Substitutions in an antibody against TonB

The target was the energy transducer TonB from Prevotellaceae: MRTITTTSSQGKSLDEVEVISKDAIAPKFMGNQDFGAFLMWIGNHLEYPSGHENEDARVVVAFTISNEGTITDIQILQEPSNPQFGQQVVKLLKQCPRWAPGRLASGKPTDIRYTLPIRFSKTRK

The starting antibody Fv, numbered sequentially along each chain, was: VH: EVQLVESGGGLVQPGGSLRLSCAASGYTVTVRGMHWVRQAPGKGLEWVGYNYAVFGLINYNEKFKGRFTISSDKSKNTAYLQMNSLRAEDTAVYYCSRKKGLEGLAYWGQGTLVTVSS VL: DIQMTQSPSSLSASVGDRVTITCRASQAYSNNVAWYQQKPGKAPKLLIYSASNLHTGVPSRFSGSGSGTDFTLTISSLQPEDFATYYCQENSNFPLTFGQGTKVEIK

Nothing was measured in the laboratory; all structures and effects on binding were computed.

The first candidate had valine in place of heavy-chain Arg32, serine in place of heavy-chain Leu57 and methionine in place of light-chain Asn93. On the target, Arg32 had formed a salt bridge with Glu47, Leu57 had lain against Met40, Gly43 and Asn44, and Asn93 had touched Met30. The combination was predicted to impair binding severely, so the starting design remained the baseline. No reliable pose emerged, and the substitutions' effects could not be separated.

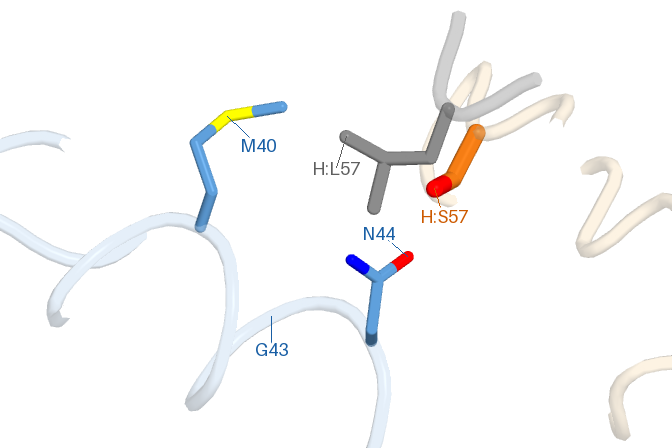
Serine in place of heavy-chain Leu57, overlaid on the baseline pose near target Met40, Gly43 and Asn44, with the old side chain gray, the new orange and target residues blue. Only one of the repeated predictions is pictured each time, with dashes for its possible hydrogen bonds; the description keeps to bonds found in a majority of the models.

Histidine was tried in place of heavy-chain Asn59, a CDR-H2 residue that only grazed target Asn44. Predicted binding was greatly impaired, and the complex could not be modelled with confidence. So faint a contact did not explain the result.

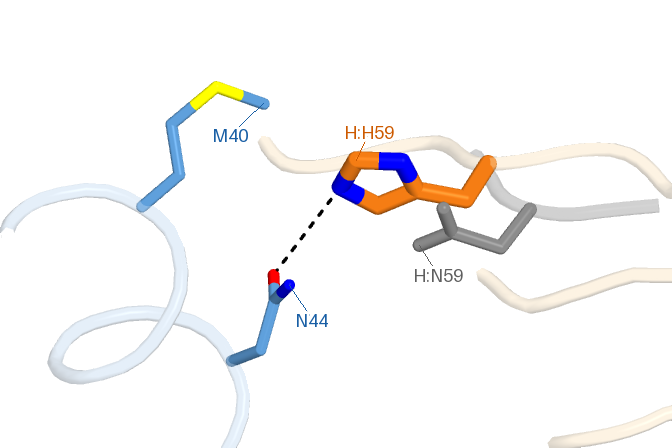
Histidine in place of heavy-chain Asn59, near target Met40 and Asn44.

Next came glycine in place of heavy-chain Leu57, with leucine in place of heavy-chain Gly101, whose backbone in CDR-H3 hydrogen-bonded to target Glu47. The pair was predicted to impair binding sharply and gave no dependable pose. Lost packing at 57 or crowding at 101 could have been responsible.

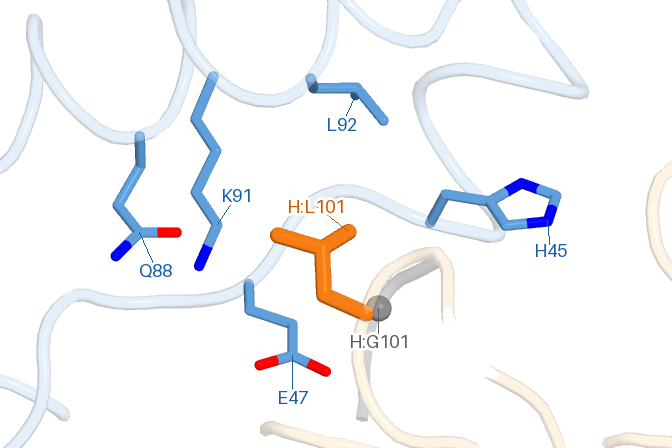
Leucine in place of heavy-chain Gly101, near target His45, Glu47 and Lys91.

Another candidate combined glutamine in place of heavy-chain Leu57 with histidine in place of light-chain Asn32, which hydrogen-bonded to the backbone of target Gln95. It was predicted to improve binding and became the baseline. Gln57 kept target Gly43 and Asn44 but left Met40, while His32 retained the hydrogen bond and also packed against Gln95. Heavy-chain Val54 and Phe55 gained contacts with target Tyr48 and Leu46, respectively. A polar amide beside Asn44 and a ring against Gln95 were both plausible benefits.

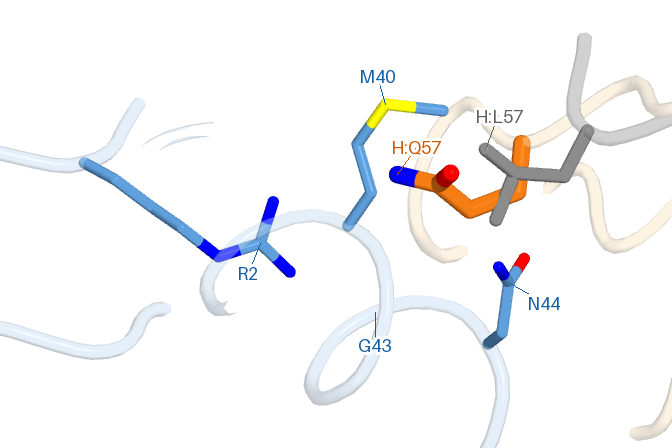
Glutamine in place of heavy-chain Leu57, near target Met40, Gly43 and Asn44.

Proline in place of heavy-chain Ala53, which had no lasting target contact, was combined with isoleucine in place of light-chain Tyr29 and asparagine in place of light-chain His32, the Gln95 contact. Tyr29 had rested against target Met30, Gly31 and Arg98, sharing a backbone hydrogen bond with the last. A large impairment of binding was predicted, with no trustworthy pose. Losing either ring, or constraining CDR-H2 with proline, might have contributed.

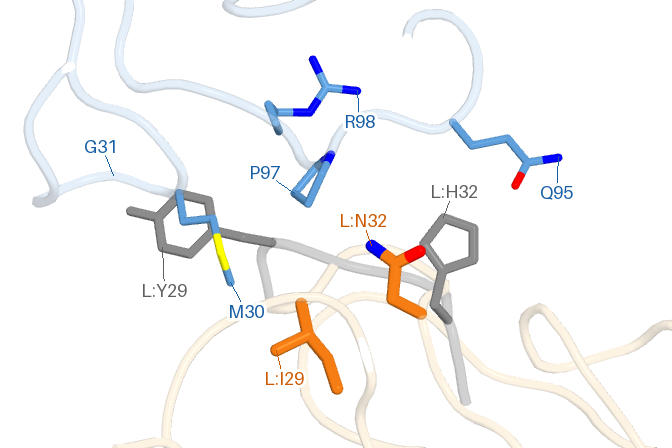
Isoleucine and asparagine in place of light-chain Tyr29 and His32, near target Met30, Gln95 and Arg98.

Arginine was put in place of heavy-chain Lys99, which hydrogen-bonded from CDR-H3 to target His45. This was predicted to impair binding greatly and left the pose uncertain. Since the charge was preserved, the broader guanidinium group may have fitted poorly.

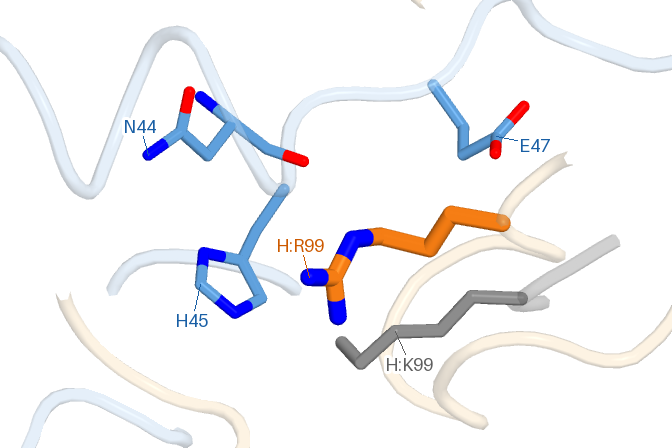
Arginine in place of heavy-chain Lys99, near target Asn44, His45 and Glu47.

The next candidate had asparagine in place of light-chain Tyr29, the CDR-L1 contact with target Met30, Gly31 and Arg98. Binding was predicted to suffer heavily, and no convincing pose was found. Asparagine could still offer a backbone hydrogen bond, so the aromatic surface probably mattered.

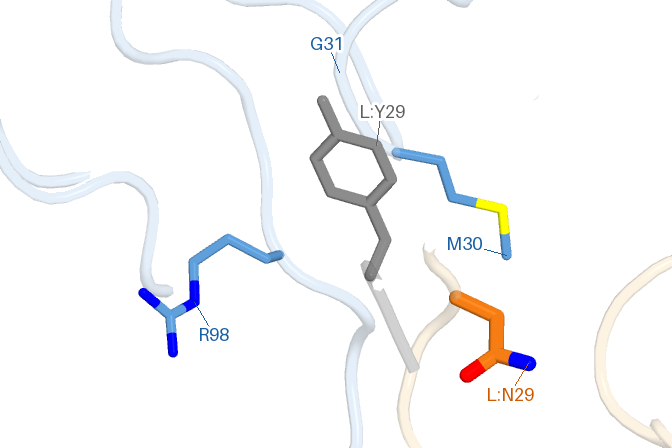
Asparagine in place of light-chain Tyr29, near target Met30, Gly31 and Arg98.

Tyrosine was tried in place of heavy-chain Val31, a CDR-H1 residue that now touched target Tyr48 and Glu53. It was predicted to improve binding and joined the baseline. Tyr31 kept both contacts, reached target Lys122 and hydrogen-bonded to the Glu53 backbone. Heavy-chain Tyr50 gained a hydrogen bond to target Asn44, while heavy-chain Arg32 lost its Glu47 salt bridge. The longer, hydroxyl-tipped side chain apparently outweighed that loss.

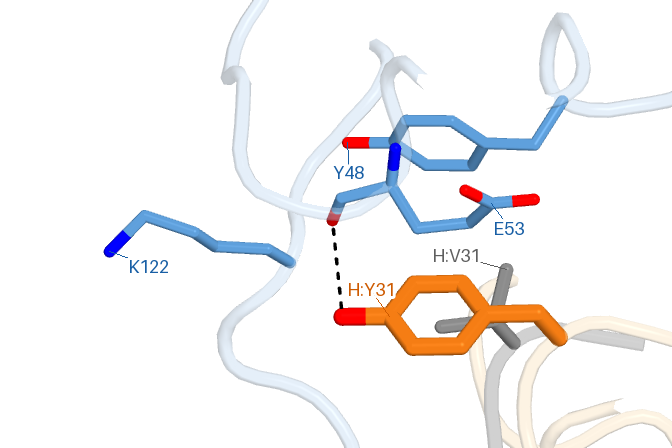
Tyrosine in place of heavy-chain Val31, near target Tyr48, Glu53 and Lys122.

In CDR-H2, tyrosine in place of heavy-chain Phe55 came with leucine in place of heavy-chain Gln57. Phe55 had nestled against target Leu46, Tyr48 and Phe120, and Gln57 against Gly43 and Asn44. The prediction was for severely impaired binding, without a credible pose. A hydroxyl may have suited that hydrophobic patch poorly, though the return to leucine confounded this reading.

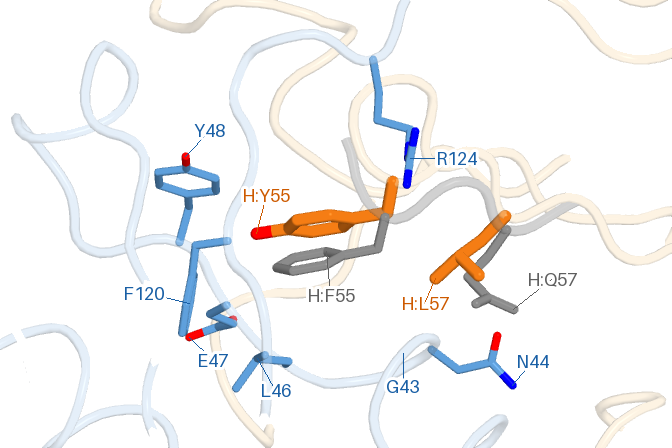
Tyrosine and leucine in place of heavy-chain Phe55 and Gln57, overlaid on the baseline pose near target Asn44, Leu46, Tyr48 and Phe120.

Valine in place of heavy-chain Tyr50 was paired with phenylalanine in place of heavy-chain Tyr52. Both tyrosines had packed against target Asn44; Tyr50 also hydrogen-bonded to it, and Tyr52 to the backbone of target Leu46. Predicted binding was badly impaired, and the pose was unresolved. Both hydroxyls were gone, so lost hydrogen bonding was a likely cause.

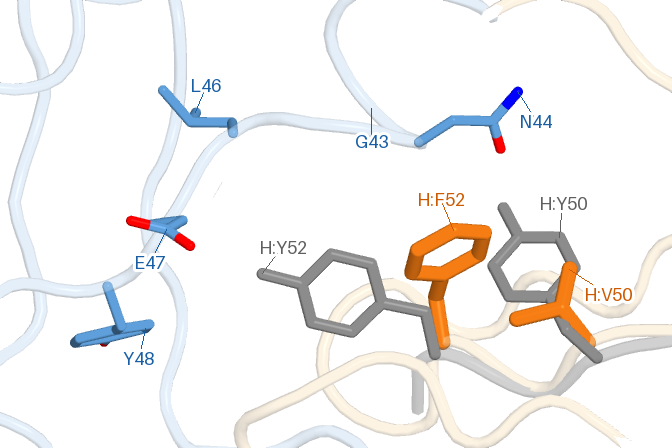
Valine and phenylalanine in place of heavy-chain Tyr50 and Tyr52, overlaid on the baseline pose near target Asn44 and Leu46.

One candidate had asparagine in place of heavy-chain Gly33, which lacked a steady contact, asparagine in place of heavy-chain Tyr50, the Asn44 partner, and serine in place of heavy-chain Gly101, the Glu47 partner. Together they were predicted to improve binding greatly, and all entered the baseline. Asn33 hydrogen-bonded to the backbone of target Asn44, and Asn50 preserved the bond to that residue. Ser101 kept the Glu47 bond, packed against it and added a bond to the target's His45 backbone. Heavy-chain Thr30 and Tyr31 also gained hydrogen bonds to target Thr123. Small polar side chains seemed to suit this stretch, though none could be credited alone.

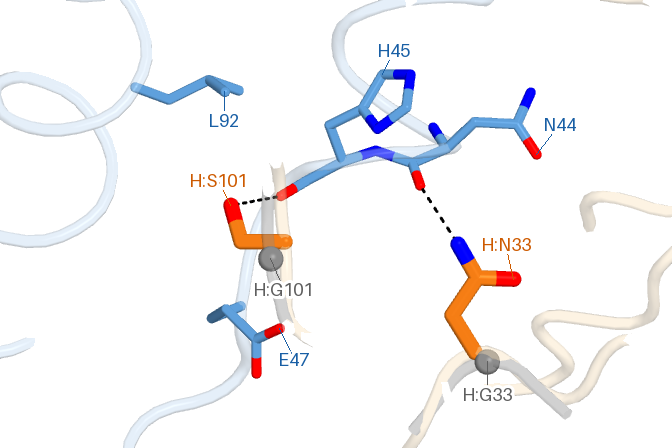
Asparagine and serine in place of heavy-chain Gly33 and Gly101, near target Asn44, His45 and Glu47.

Phenylalanine was then put in place of heavy-chain Leu102, which sat among target Trp41, His45, Leu92 and Gln95. It was predicted to impair binding markedly. Phe102 touched only His45 and Gln95, and despite some new contacts elsewhere, heavy-chain Thr30 and Tyr31 lost their hydrogen bonds to target Thr123. The rigid ring probably could not settle where leucine had.

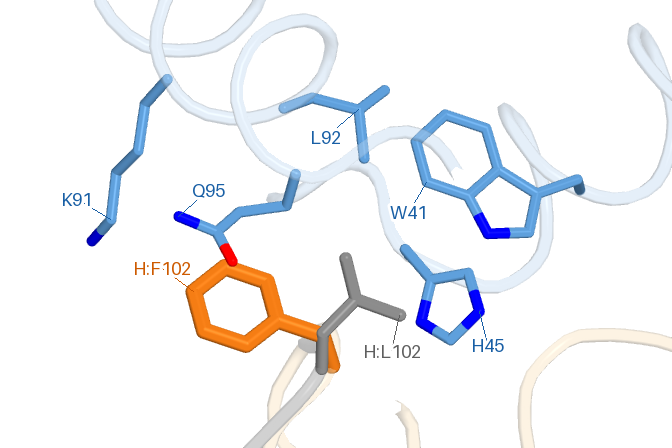
Phenylalanine in place of heavy-chain Leu102, near target Trp41, His45, Leu92 and Gln95.

Tryptophan in place of heavy-chain Tyr31 was combined with isoleucine in place of heavy-chain Lys99 and leucine in place of light-chain Ser92. Tyr31 had spanned target Tyr48, Glu53, Lys122 and Thr123, while Lys99 and the Ser92 backbone hydrogen-bonded to target His45. The candidate was predicted to impair binding severely and yielded no reliable pose. Lost polar groups or added bulk could have explained it.

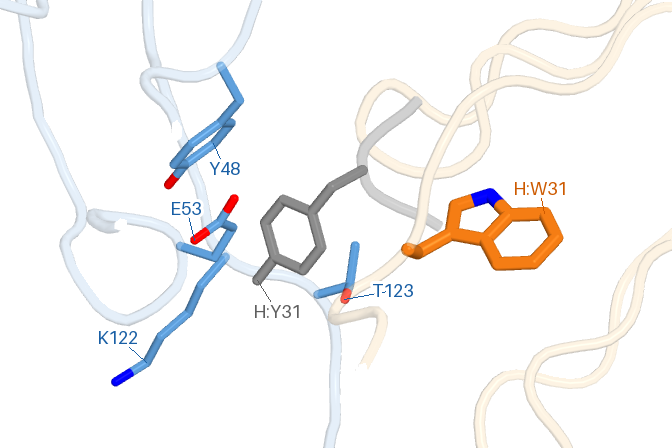
Tryptophan in place of heavy-chain Tyr31, overlaid on the baseline pose near target Tyr48, Glu53, Lys122 and Thr123.

Leucine was tried in place of heavy-chain Tyr31, which hydrogen-bonded to target Glu53 and Thr123. Predicted binding was greatly impaired. Leu31 still touched target Tyr48, Glu53 and Lys122 but made no hydrogen bonds, and heavy-chain Thr30 also lost Thr123. As with valine, aliphatic packing seemed a poor match for tyrosine's reach and polarity.

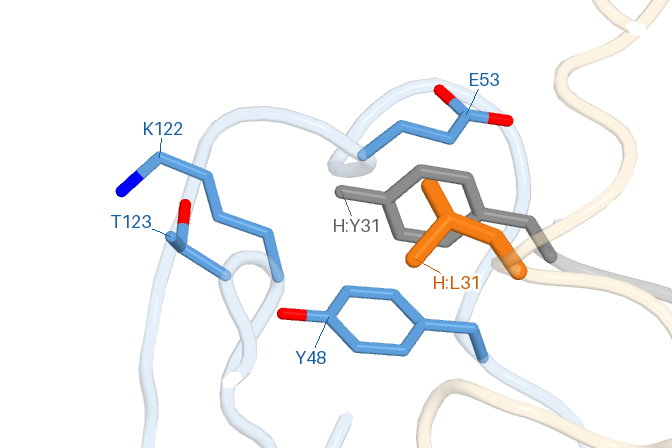
Leucine in place of heavy-chain Tyr31, near target Tyr48, Glu53, Lys122 and Thr123.

Aspartate was put in place of heavy-chain Ser101, the partner of target His45 and Glu47. It was predicted to impair binding. Asp101 gained a salt bridge with target Lys91, but lost the His45 bond and brought negative charge close to Glu47, which probably cost more.

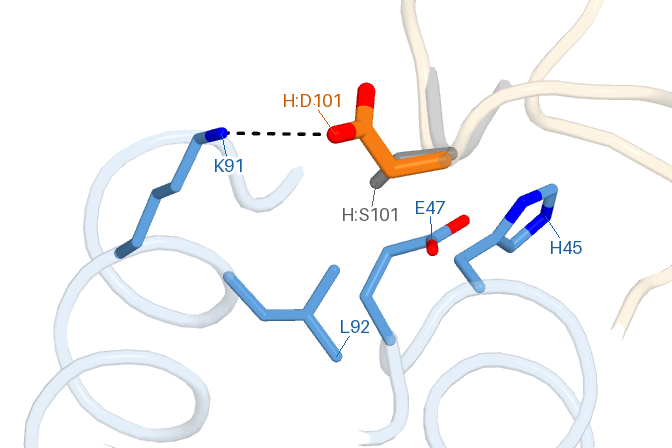
Aspartate in place of heavy-chain Ser101, near target His45, Glu47 and Lys91.

Lysine in place of heavy-chain Ser101 brought the opposite charge to the same site. A large impairment of binding was predicted. Lys101 also lost the His45 bond and lay near the positive target Lys91, while heavy-chain Val54 and Phe55 each lost a contact. Flanked by opposite charges, this position seemed to prefer a small neutral residue.

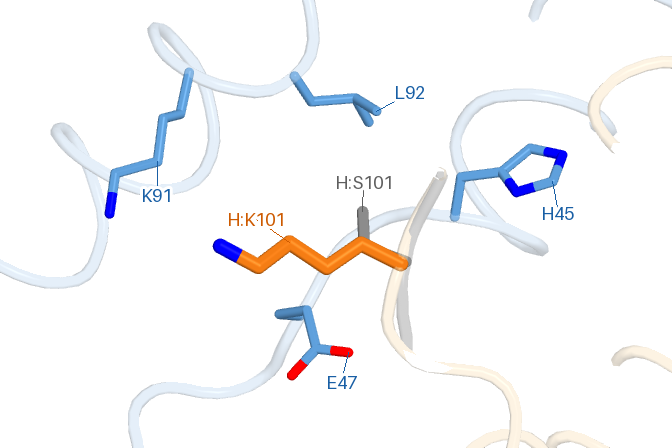
Lysine in place of heavy-chain Ser101, near target His45, Glu47 and Lys91.

Proline was tried in place of light-chain Asn93, which touched target Met30 and hydrogen-bonded to target Gln33 from CDR-L3. Predicted binding was essentially unchanged, and the baseline stood. Pro93 kept Met30 but lost the Gln33 bond, and light-chain Tyr29 lost some packing. A new hydrogen bond from light-chain Ser92 to target Trp41 may have compensated.

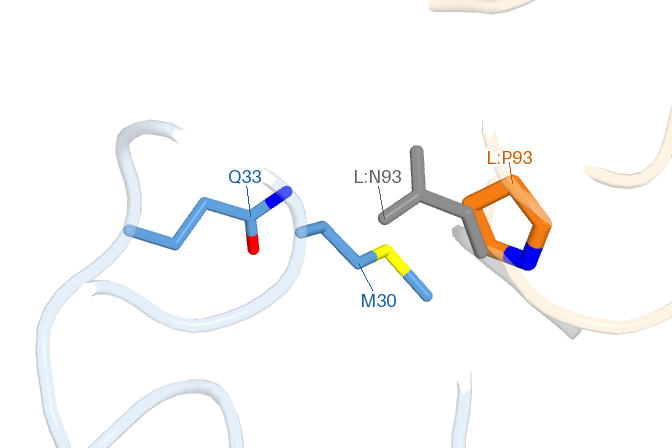
Proline in place of light-chain Asn93, near target Met30 and Gln33.

The best design carried heavy-chain Tyr31, Asn33, Asn50, Gln57 and Ser101 with light-chain His32, and was predicted to bind far better than the start: VH: EVQLVESGGGLVQPGGSLRLSCAASGYTVTYRNMHWVRQAPGKGLEWVGNNYAVFGQINYNEKFKGRFTISSDKSKNTAYLQMNSLRAEDTAVYYCSRKKSLEGLAYWGQGTLVTVSS VL: DIQMTQSPSSLSASVGDRVTITCRASQAYSNHVAWYQQKPGKAPKLLIYSASNLHTGVPSRFSGSGSGTDFTLTISSLQPEDFATYYCQENSNFPLTFGQGTKVEIK

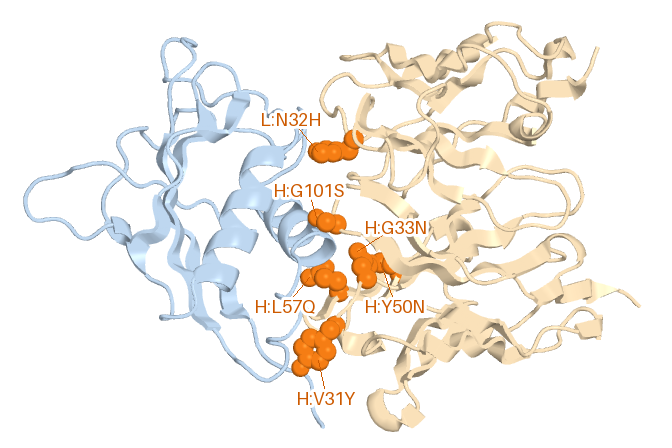
The final complex, with the target pale blue, the antibody pale orange and substituted side chains as orange spheres.

The predictions favored hydrogen-bonding partners along target Asn44 to Glu47: amides at heavy-chain 33, 50, 57 and 59, tyrosine at 52, lysine at 99 and serine at 101, although several were tested only in combination. Heavy-chain Tyr31 suited the patch from target Tyr48 to Thr123. Packing came from heavy-chain Phe55 against target Leu46, Tyr48 and Phe120, heavy-chain Leu102 against Trp41 and Leu92, light-chain Tyr29 against Met30 and Arg98, and light-chain His32 against Gln95. The predictions disfavored charge at heavy-chain 101, bulkier groups at heavy-chain 59, 99 and 102, and giving up either heavy-chain Tyr31 or light-chain Tyr29.